Refining a helical minibinder against a MarR family regulator

A lone proline sits among the arginines of a largely helical site on the target, a DNA-binding transcriptional regulator of the MarR family from Alphaproteobacteria.

The target sequence is: MLATLFNTVPALVHDITRQVRYRFDARTRTIGVTRPQWRVLLVIARLDRPSQSEVAELLEVERITLCRMVDRLAEIGLVERRADPADRRVWRLHLTDKALPLIDRLSAIGEELESELLSVLTLEERDTLTDLLTRLRAGMASRDEDSAAADRNRAVA

The starting design is a 72-residue minibinder: SAEEAAKAAIRLVQEASEEVKEEGAPEDIAADMLDIHAALLRALKRLGFPELYEYFLKYNLEFLDWYEERFQ

Computed backbone of the complex, before any changes:
């Protein structure tokens, strides 16, 4: 009974996620950026010249808090703010040349950790795991849509 | 009251944040605290407590400054 509680699928996923995060944080300490900083860098790299608002929304932080994080990254030469040529009220975030090697190292660390995590699985098991996790995520998204519809129905009632 | 609950939440989060600083917590614990700050700010904004929101936002920025100095 107690062992079942600690070995549920959600509990196992949580434990794995924390372990990967700890290992990633440890390896990124030598790069000279903090966890908030490399999270911002990776989002900028992924979204390619996003606005500050887009980054803040994705990271789920307040815009002024993100602005403080970006100030720090700009101070150390990793990010630049440039006015959006189509809308000069919008600041676009650009990675500098100095940031590119850091992004490469962060990506390499991520690949190393994924390889280590999955090393106990056969290639077939890795494919199956990916399929199962993808299906679970899709099912959760469907339930979120159903909940939003139910909430709208309750508000009309 | 929801405002009384919000004030209590701010006190609890500030107390926990100060403990993280005083005990020299590892980075992952301090980063979890930053996530808690973000969640509380979102709740204060959603619930419509602008003075509590501005108060805690100032604390959040001070904690972020401490975090960056401690772990940079």
């Amino acid at each position: 009974m107690l062992a079942t509680l600690f070995n549920t699928v959600p509990a196992l996923v949580h434990d794995i996620t924390r372990q990967v995060r700890y290992r990633f944080d440890a390896r990124t300490r030598t790069i000279g950026v903090t966890r908030p900083q490399w999270r911002v860098l990776l989002v900028i790299a992924r979204l390619d010249r996003p606005s500050q608002s887009e980054v803040a929304e994705l990271l789920e932080v307040e815009r002024i808090t993100l602005c403080r994080m970006v100030d720090r990254l700009a101070e150390i030469g990793l990010v630049e703010r440039r006015a959006d040529p189509a809308d000069r009220r919008v600041w676009r975030l650009h990675l500098t040349d100095k940031a590119l090697p850091l992004i490469d190292r962060l990506s390499a660390i991520g690949e190393e950790l994924e390889s280590e995590l999955l090393s106990v699985l056969t290639l077939e098991e890795r494919d199956t795991l990916t399929d199962l996790l993808t299906r679970l995520r899709a099912g959760m998204a469907s339930r979120d849509e159903d909940s939003a519809a139910a909430d709208r129905n309750r508000a009309v009632a | 009251s929801a405002e009384e609950a919000a004030k209590a939440a701010i006190r609890l989060v500030q107390e926990a944040s100060e403990e993280v600083k005083e005990e020299g917590a590892p980075e992952d614990i301090a980063a979890d605290m930053l996530d808690i700050h973000a969640a509380l700010l979102r709740a204060l904004k959603r619930l419509g407590f602008p003075e509590l929101y501005e108060y805690f936002l100032k604390y959040n920025l001070e904690f972020l400054d401490w975090y960056e100095e401690r772990f940079q």

Every structure here, and every gain, loss or tie, is computed rather than measured.

The binder begins with its second and third helices against the site. Its E27, D32 and D35 form salt bridges with target R29, R21 and R39, while its L57, L61 and L64 cover target I64, T65, R68 and M69. Each candidate makes replacements in the best binder so far, called the incumbent.

The first candidate carries A25P, D28E, A31E and L61A. Binder A25, in a loop, has no steady partner. D28 rests on target Y22, A31 grazes target R21 and R35, and L61 lies against target T65 and R68. The modelled interface deteriorates sharply, and no reliable placement emerges. Lost leucine packing or crowding at position 31 could be responsible.

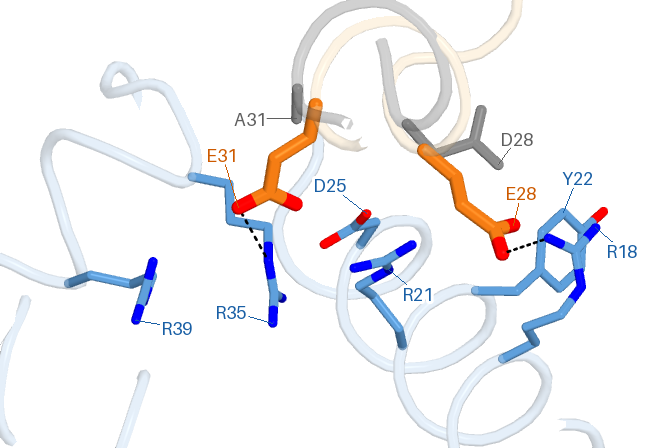
A31E and D28E near target R21, Y22 and R35, with old side chains gray, new ones orange and target residues blue. Throughout, dashed lines are the polar contacts of just the one model drawn; the text counts only contacts that most of the models share.

Next come A38L and R42N in the second helix, where A38 brushes target E60 and V61 and R42 hydrogen-bonds to the backbone of target E60. This candidate comes out far behind in the prediction, its position uncertain. Asparagine may be too short to reach that backbone, and leucine may not fit the alanine's space.

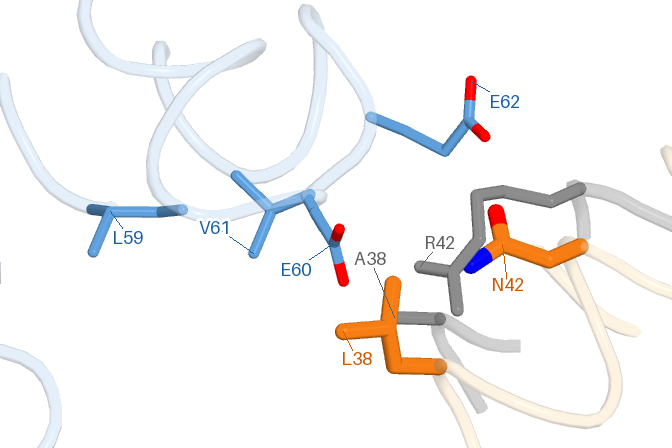
A38L and R42N beside target E60, V61 and E62.

A31L and L64I alter the alanine near target R21 and R35 and a third-helix leucine that meets target R68 and M69. The result falls far behind, without a dependable binding geometry. Isoleucine branches nearer the backbone than leucine and may pack differently, though added bulk at position 31 is equally suspect.

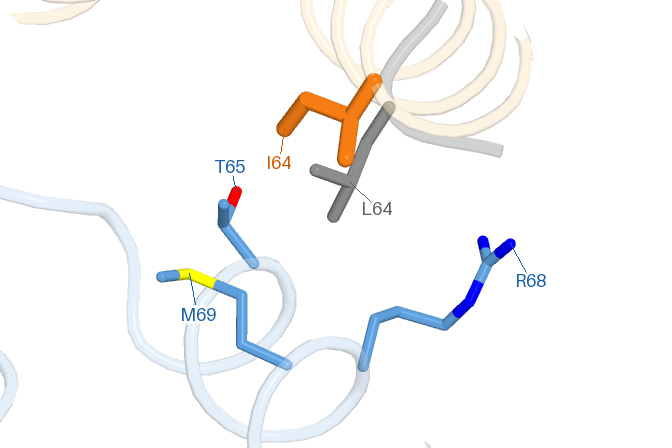
L64I beside target T65, R68 and M69.

Another candidate combines D32Y, N60H, L61Y and F71Y. Binder D32 pairs with target R21, N60 hydrogen-bonds to target T65, L61 covers target T65 and R68, and F71 skims target T34. The interface deteriorates greatly, and the model cannot place the binder with confidence. Losing a charge pair while adding large rings is a plausible cause.

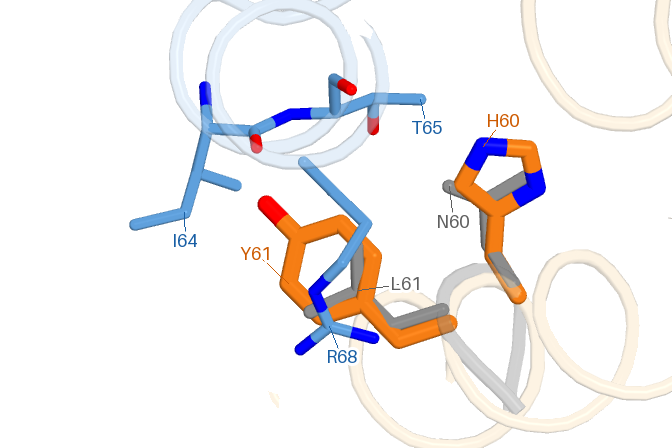
L61Y and N60H, overlaid on the earlier design's pose, near target I64, T65 and R68.

E27D and D32K change the acids paired with target R29 and R21; binder E27 also bonds to the backbone of target R35. The candidate comes out behind, with no trustworthy placement. Lysine probably repels target R21, and aspartate may lack the reach of glutamate.

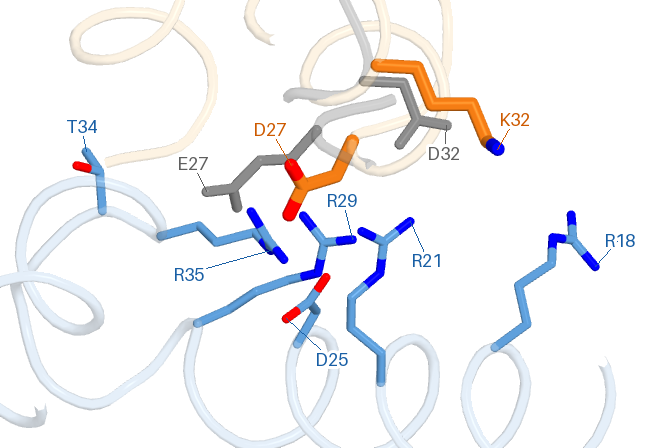
E27D and D32K near target R21, R29 and R35.

D28E and Y67G replace the residues resting on target Y22 and on the site's proline, P36. The modelled interface improves, and this becomes the incumbent. Binder E28 takes over the salt bridge to target R29 from E27, while G67 has no steady contact. Binder E27 now leans on target T34, and A31 on target R35 and P36, although the third helix loses polar links to target T34 and R72. The longer acid may let the second helix seat better, but the two replacements cannot be judged separately.

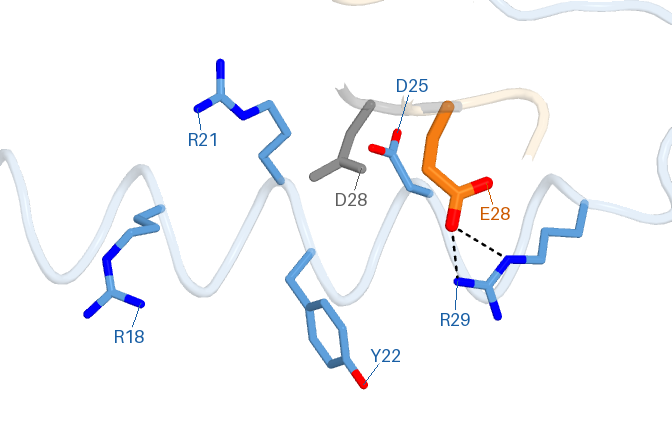
D28E among target Y22, D25 and R29.

On that background come E27A, L41Y, L61F and Q72K. Binder E27 touches target T34 and the R35 backbone, L41 meets target E62, L61 meets target T65 and R68, and terminal Q72 grazes target G32, Q37 and R72. The prediction puts this candidate far behind and leaves its docking unresolved. Alanine cannot make the glutamate's hydrogen bond, and the rings may crowd spaces suited to leucine.

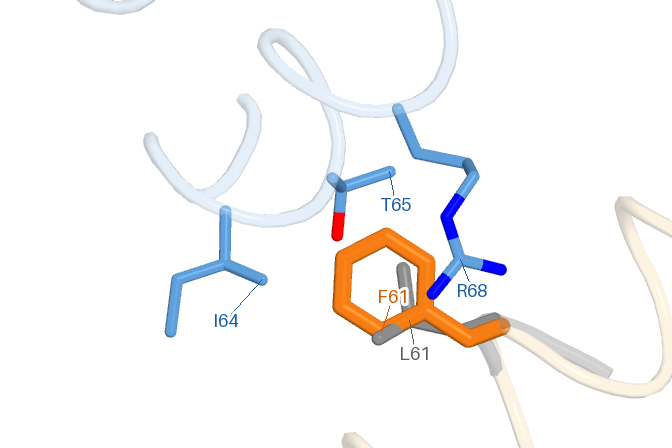
L61F, overlaid on the earlier design's pose, near target I64, T65 and R68.

The next set is L34F, N60H and E69S. Binder L34 and E69 only just reach target P36 and R72, respectively, and N60 bonds to target T65. The candidate comes out ahead, and all three replacements are kept. F34 spreads across target P36, V61, T65 and M69, H60 retains the hydrogen bond and adds packing on target T65, and S69 has no steady partner. Filling a mostly nonpolar patch with the phenyl ring is an attractive explanation, though histidine may contribute too.

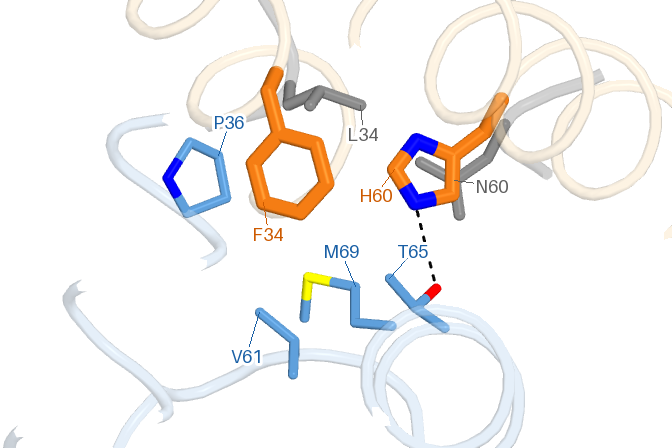
L34F and N60H with target P36, V61, T65 and M69.

G67Y and S69N replace a glycine that skims target T34 and the unengaged serine. The prediction is essentially unchanged, so the incumbent stays. Y67 rests on target T34 and P36, and N69 hydrogen-bonds to target R72. These gains may be offset as binder E27 and E68 lose their packing on target T34 and Q37.

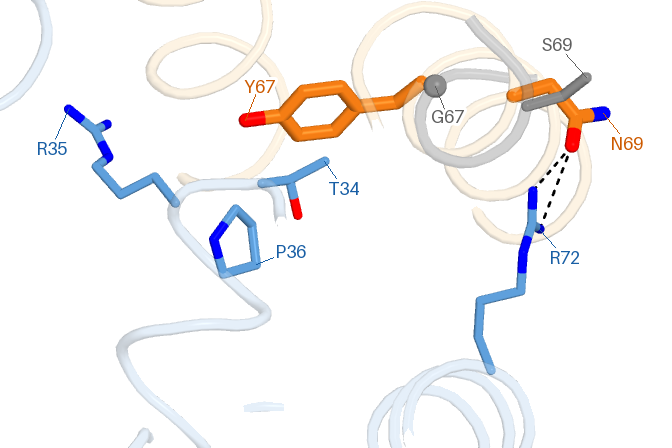
G67Y and S69N near target T34, P36 and R72.

E27Y, L61F, D65S and Q72Y follow. Binder E27 holds target T34 and R35, L61 touches target I64 and R68, D65 pairs with target R68, and Q72 meets target Q37, R72 and I76. The modelled interface deteriorates severely. Yet Y27 makes broad contact, including hydrogen bonds to target V33, R35 and W38, while F61 adds target T65 and Y72 reaches target G32 and V33. S65 offers target R68 only a hydrogen bond, and binder L64 leaves target M69. Those losses may matter, but the contacts do not readily explain so large a drop.

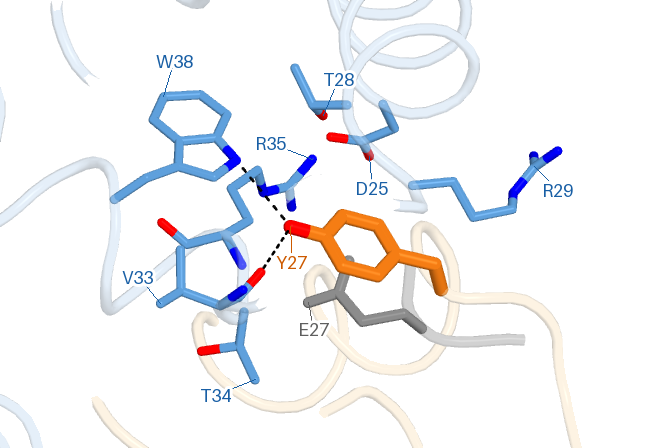
E27Y among target D25, R29, V33, T34, R35 and W38.

L57Y, F71L and Q72K affect the leucine on target I64, the phenylalanine grazing target T34, and the glutamine against target Q37, R72 and I76. This candidate lands far behind. Y57 still meets target I64 and L71 packs against target V33 and T34, but K72 has no lasting contact. A positive charge may be unwelcome beside target R72.

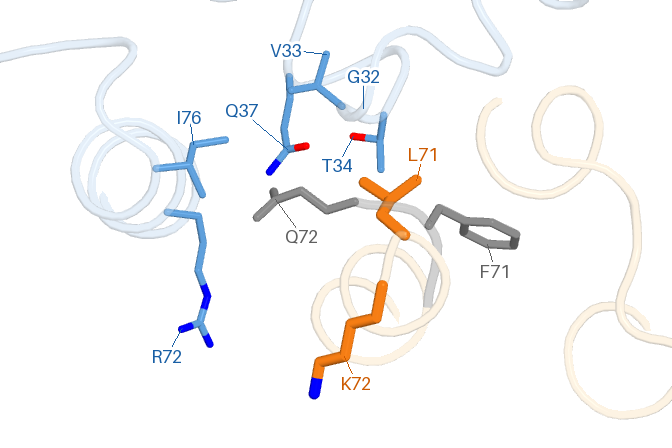
F71L and Q72K near target V33, T34, Q37 and R72.

E19R and L57M now accompany G67Y and S69N. Binder E19, in the first helix, and S69 lack steady partners, L57 touches target I64, and G67 skims target T34. The modelled interface improves, and all four pass to a new incumbent. M57 spans target E62 and I64, Y67 and N69 repeat their earlier contacts, and binder E68 gains a salt bridge to target R68. Since G67Y and S69N alone gave a tie, the gain probably depends on the other pair. Flexible methionine is the likelier contributor, as R19 remains unengaged.

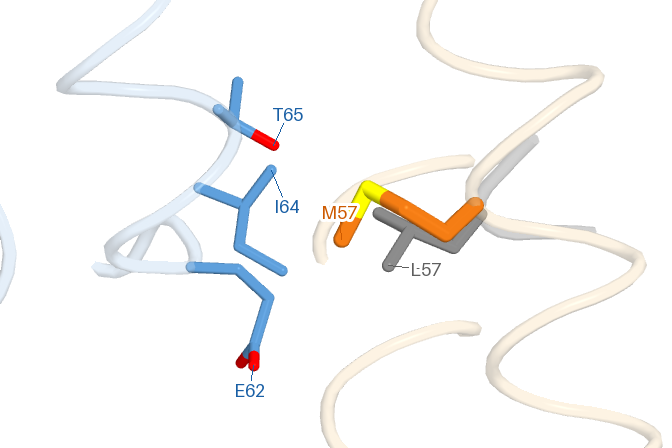
L57M beside target E62, I64 and T65.

E28D, D35E and E68P each replace an acid. Binder E28 contacts target R21, D25 and R29, D35 now only brushes target R39, and E68 pairs with target R68 and R72. The candidate comes out behind. E35 gains a salt bridge to target R39, but those at positions 28 and 68 vanish, along with the hydrogen bonds of binder Q72. Aspartate seems too short, and proline may distort the end of the third helix.

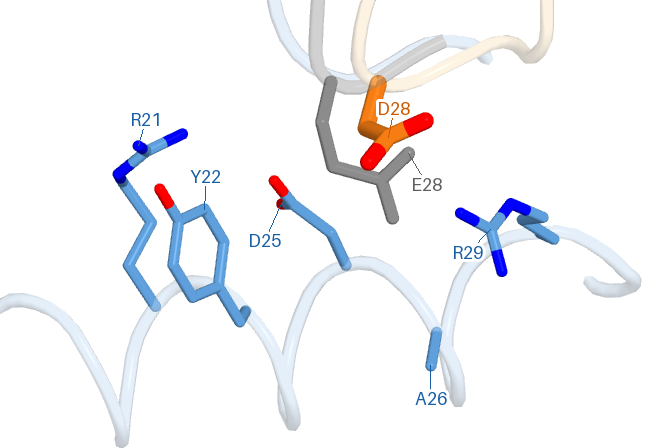
E28D among target R21, D25 and R29.

D65E and Q72W change the acid paired with target R68 and the glutamine bonded to target Q37 and R72. Here the modelled interface deteriorates. E65 scarcely reaches target R68, and W72 lies against target Q37 and I76 without hydrogen bonds. The new packing apparently fails to repay the lost polar contacts.

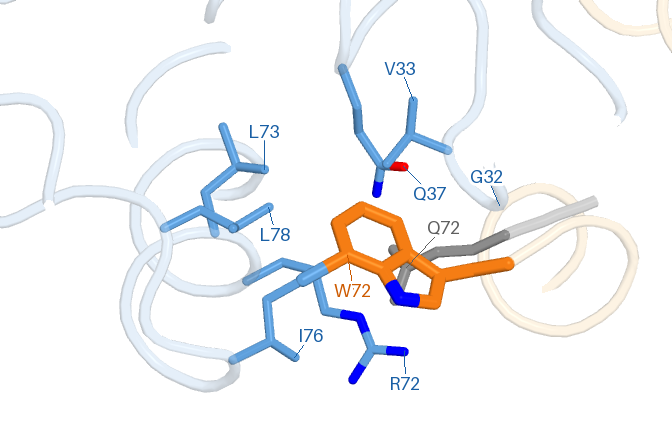
Q72W near target Q37, R72 and I76.

E27Q, F34L, R42N and M57R span both contact helices. Binder E27 and R42 bond to the target backbone at R35 and E60, F34 fills the patch around target P36, and M57 covers target E62 and I64. The candidate finishes far behind, with no convincing placement. Smaller side chains at positions 34 and 42 may give up both packing and reach, although neither is tested alone.

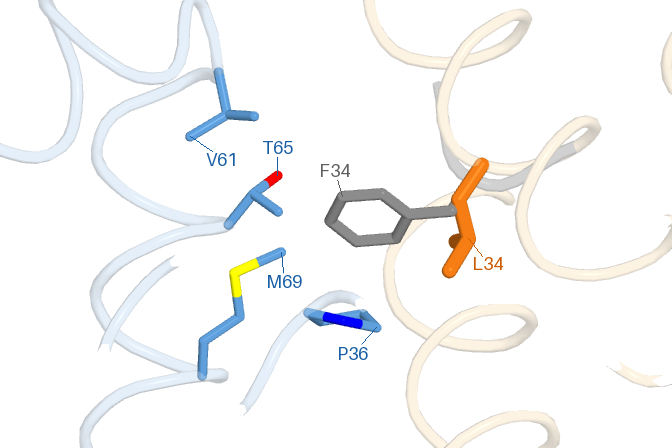
F34L with target P36, V61, T65 and M69.

E28Y and A31W replace the glutamate paired with target R29 and the alanine against target R35. The prediction places this candidate behind the incumbent. Y28 makes only glancing contact. W31 reaches target R35, P36 and R39, but binder F34 loses target P36 and M69, suggesting that tryptophan wedges the surfaces apart.

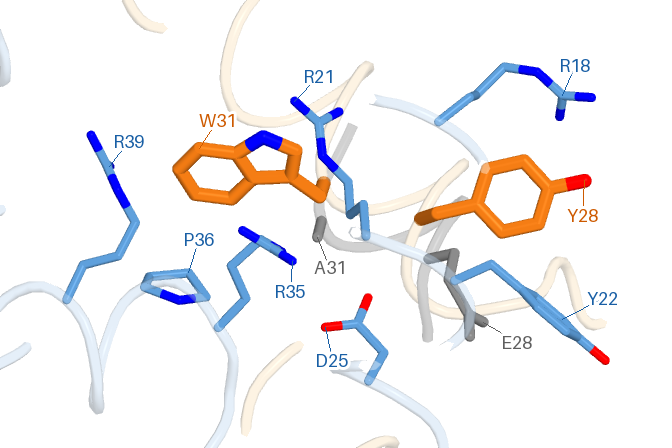
A31W and E28Y near target R21, D25, R35, P36 and R39.

The best design overall carries E19R, D28E, L34F, L57M, N60H and E69N, with Y67 restored. It comes out far ahead of the start in the prediction, with a confidently modelled interface.

Its sequence is: SAEEAAKAAIRLVQEASERVKEEGAPEEIAADMFDIHAALLRALKRLGFPELYEYFMKYHLEFLDWYENRFQ

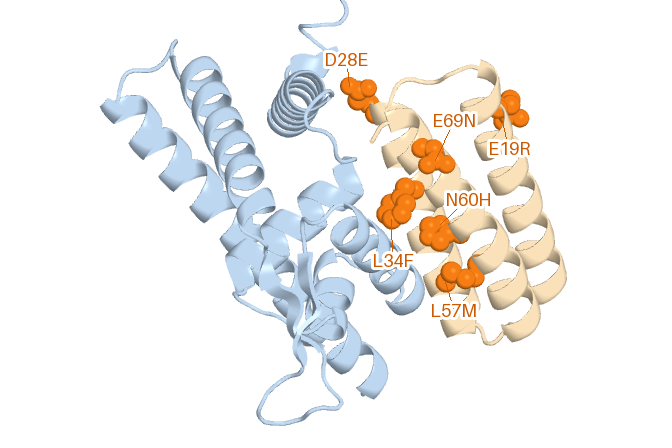
The final complex, with the target pale blue, the binder pale orange and side chains that differ from the start as orange spheres.

For this target, the predictions favor a nonpolar center bordered by acids. Binder position 34 suits a phenyl ring over target P36, V61, T65 and M69, supported by methionine at 57, histidine at 60 and leucines at 41, 61 and 64. Acids at binder positions 28, 32, 65 and 68 meet target R29, R21, R68 and R72, and length appears to matter, with glutamate preferred at 28 and aspartate at 65. Binder E27 and R42 reach the target backbone, K45 and Y53 engage target E62, and Q72 bonds to target Q37 and R72.

The predictions disfavor candidates that enlarge binder A31, shorten R42, replace L61 or Q72, or remove the acids facing the target's arginines. Because the replacements came in groups, these preferences are inferences, and extra contact from a large ring is no guarantee of a better modelled interface.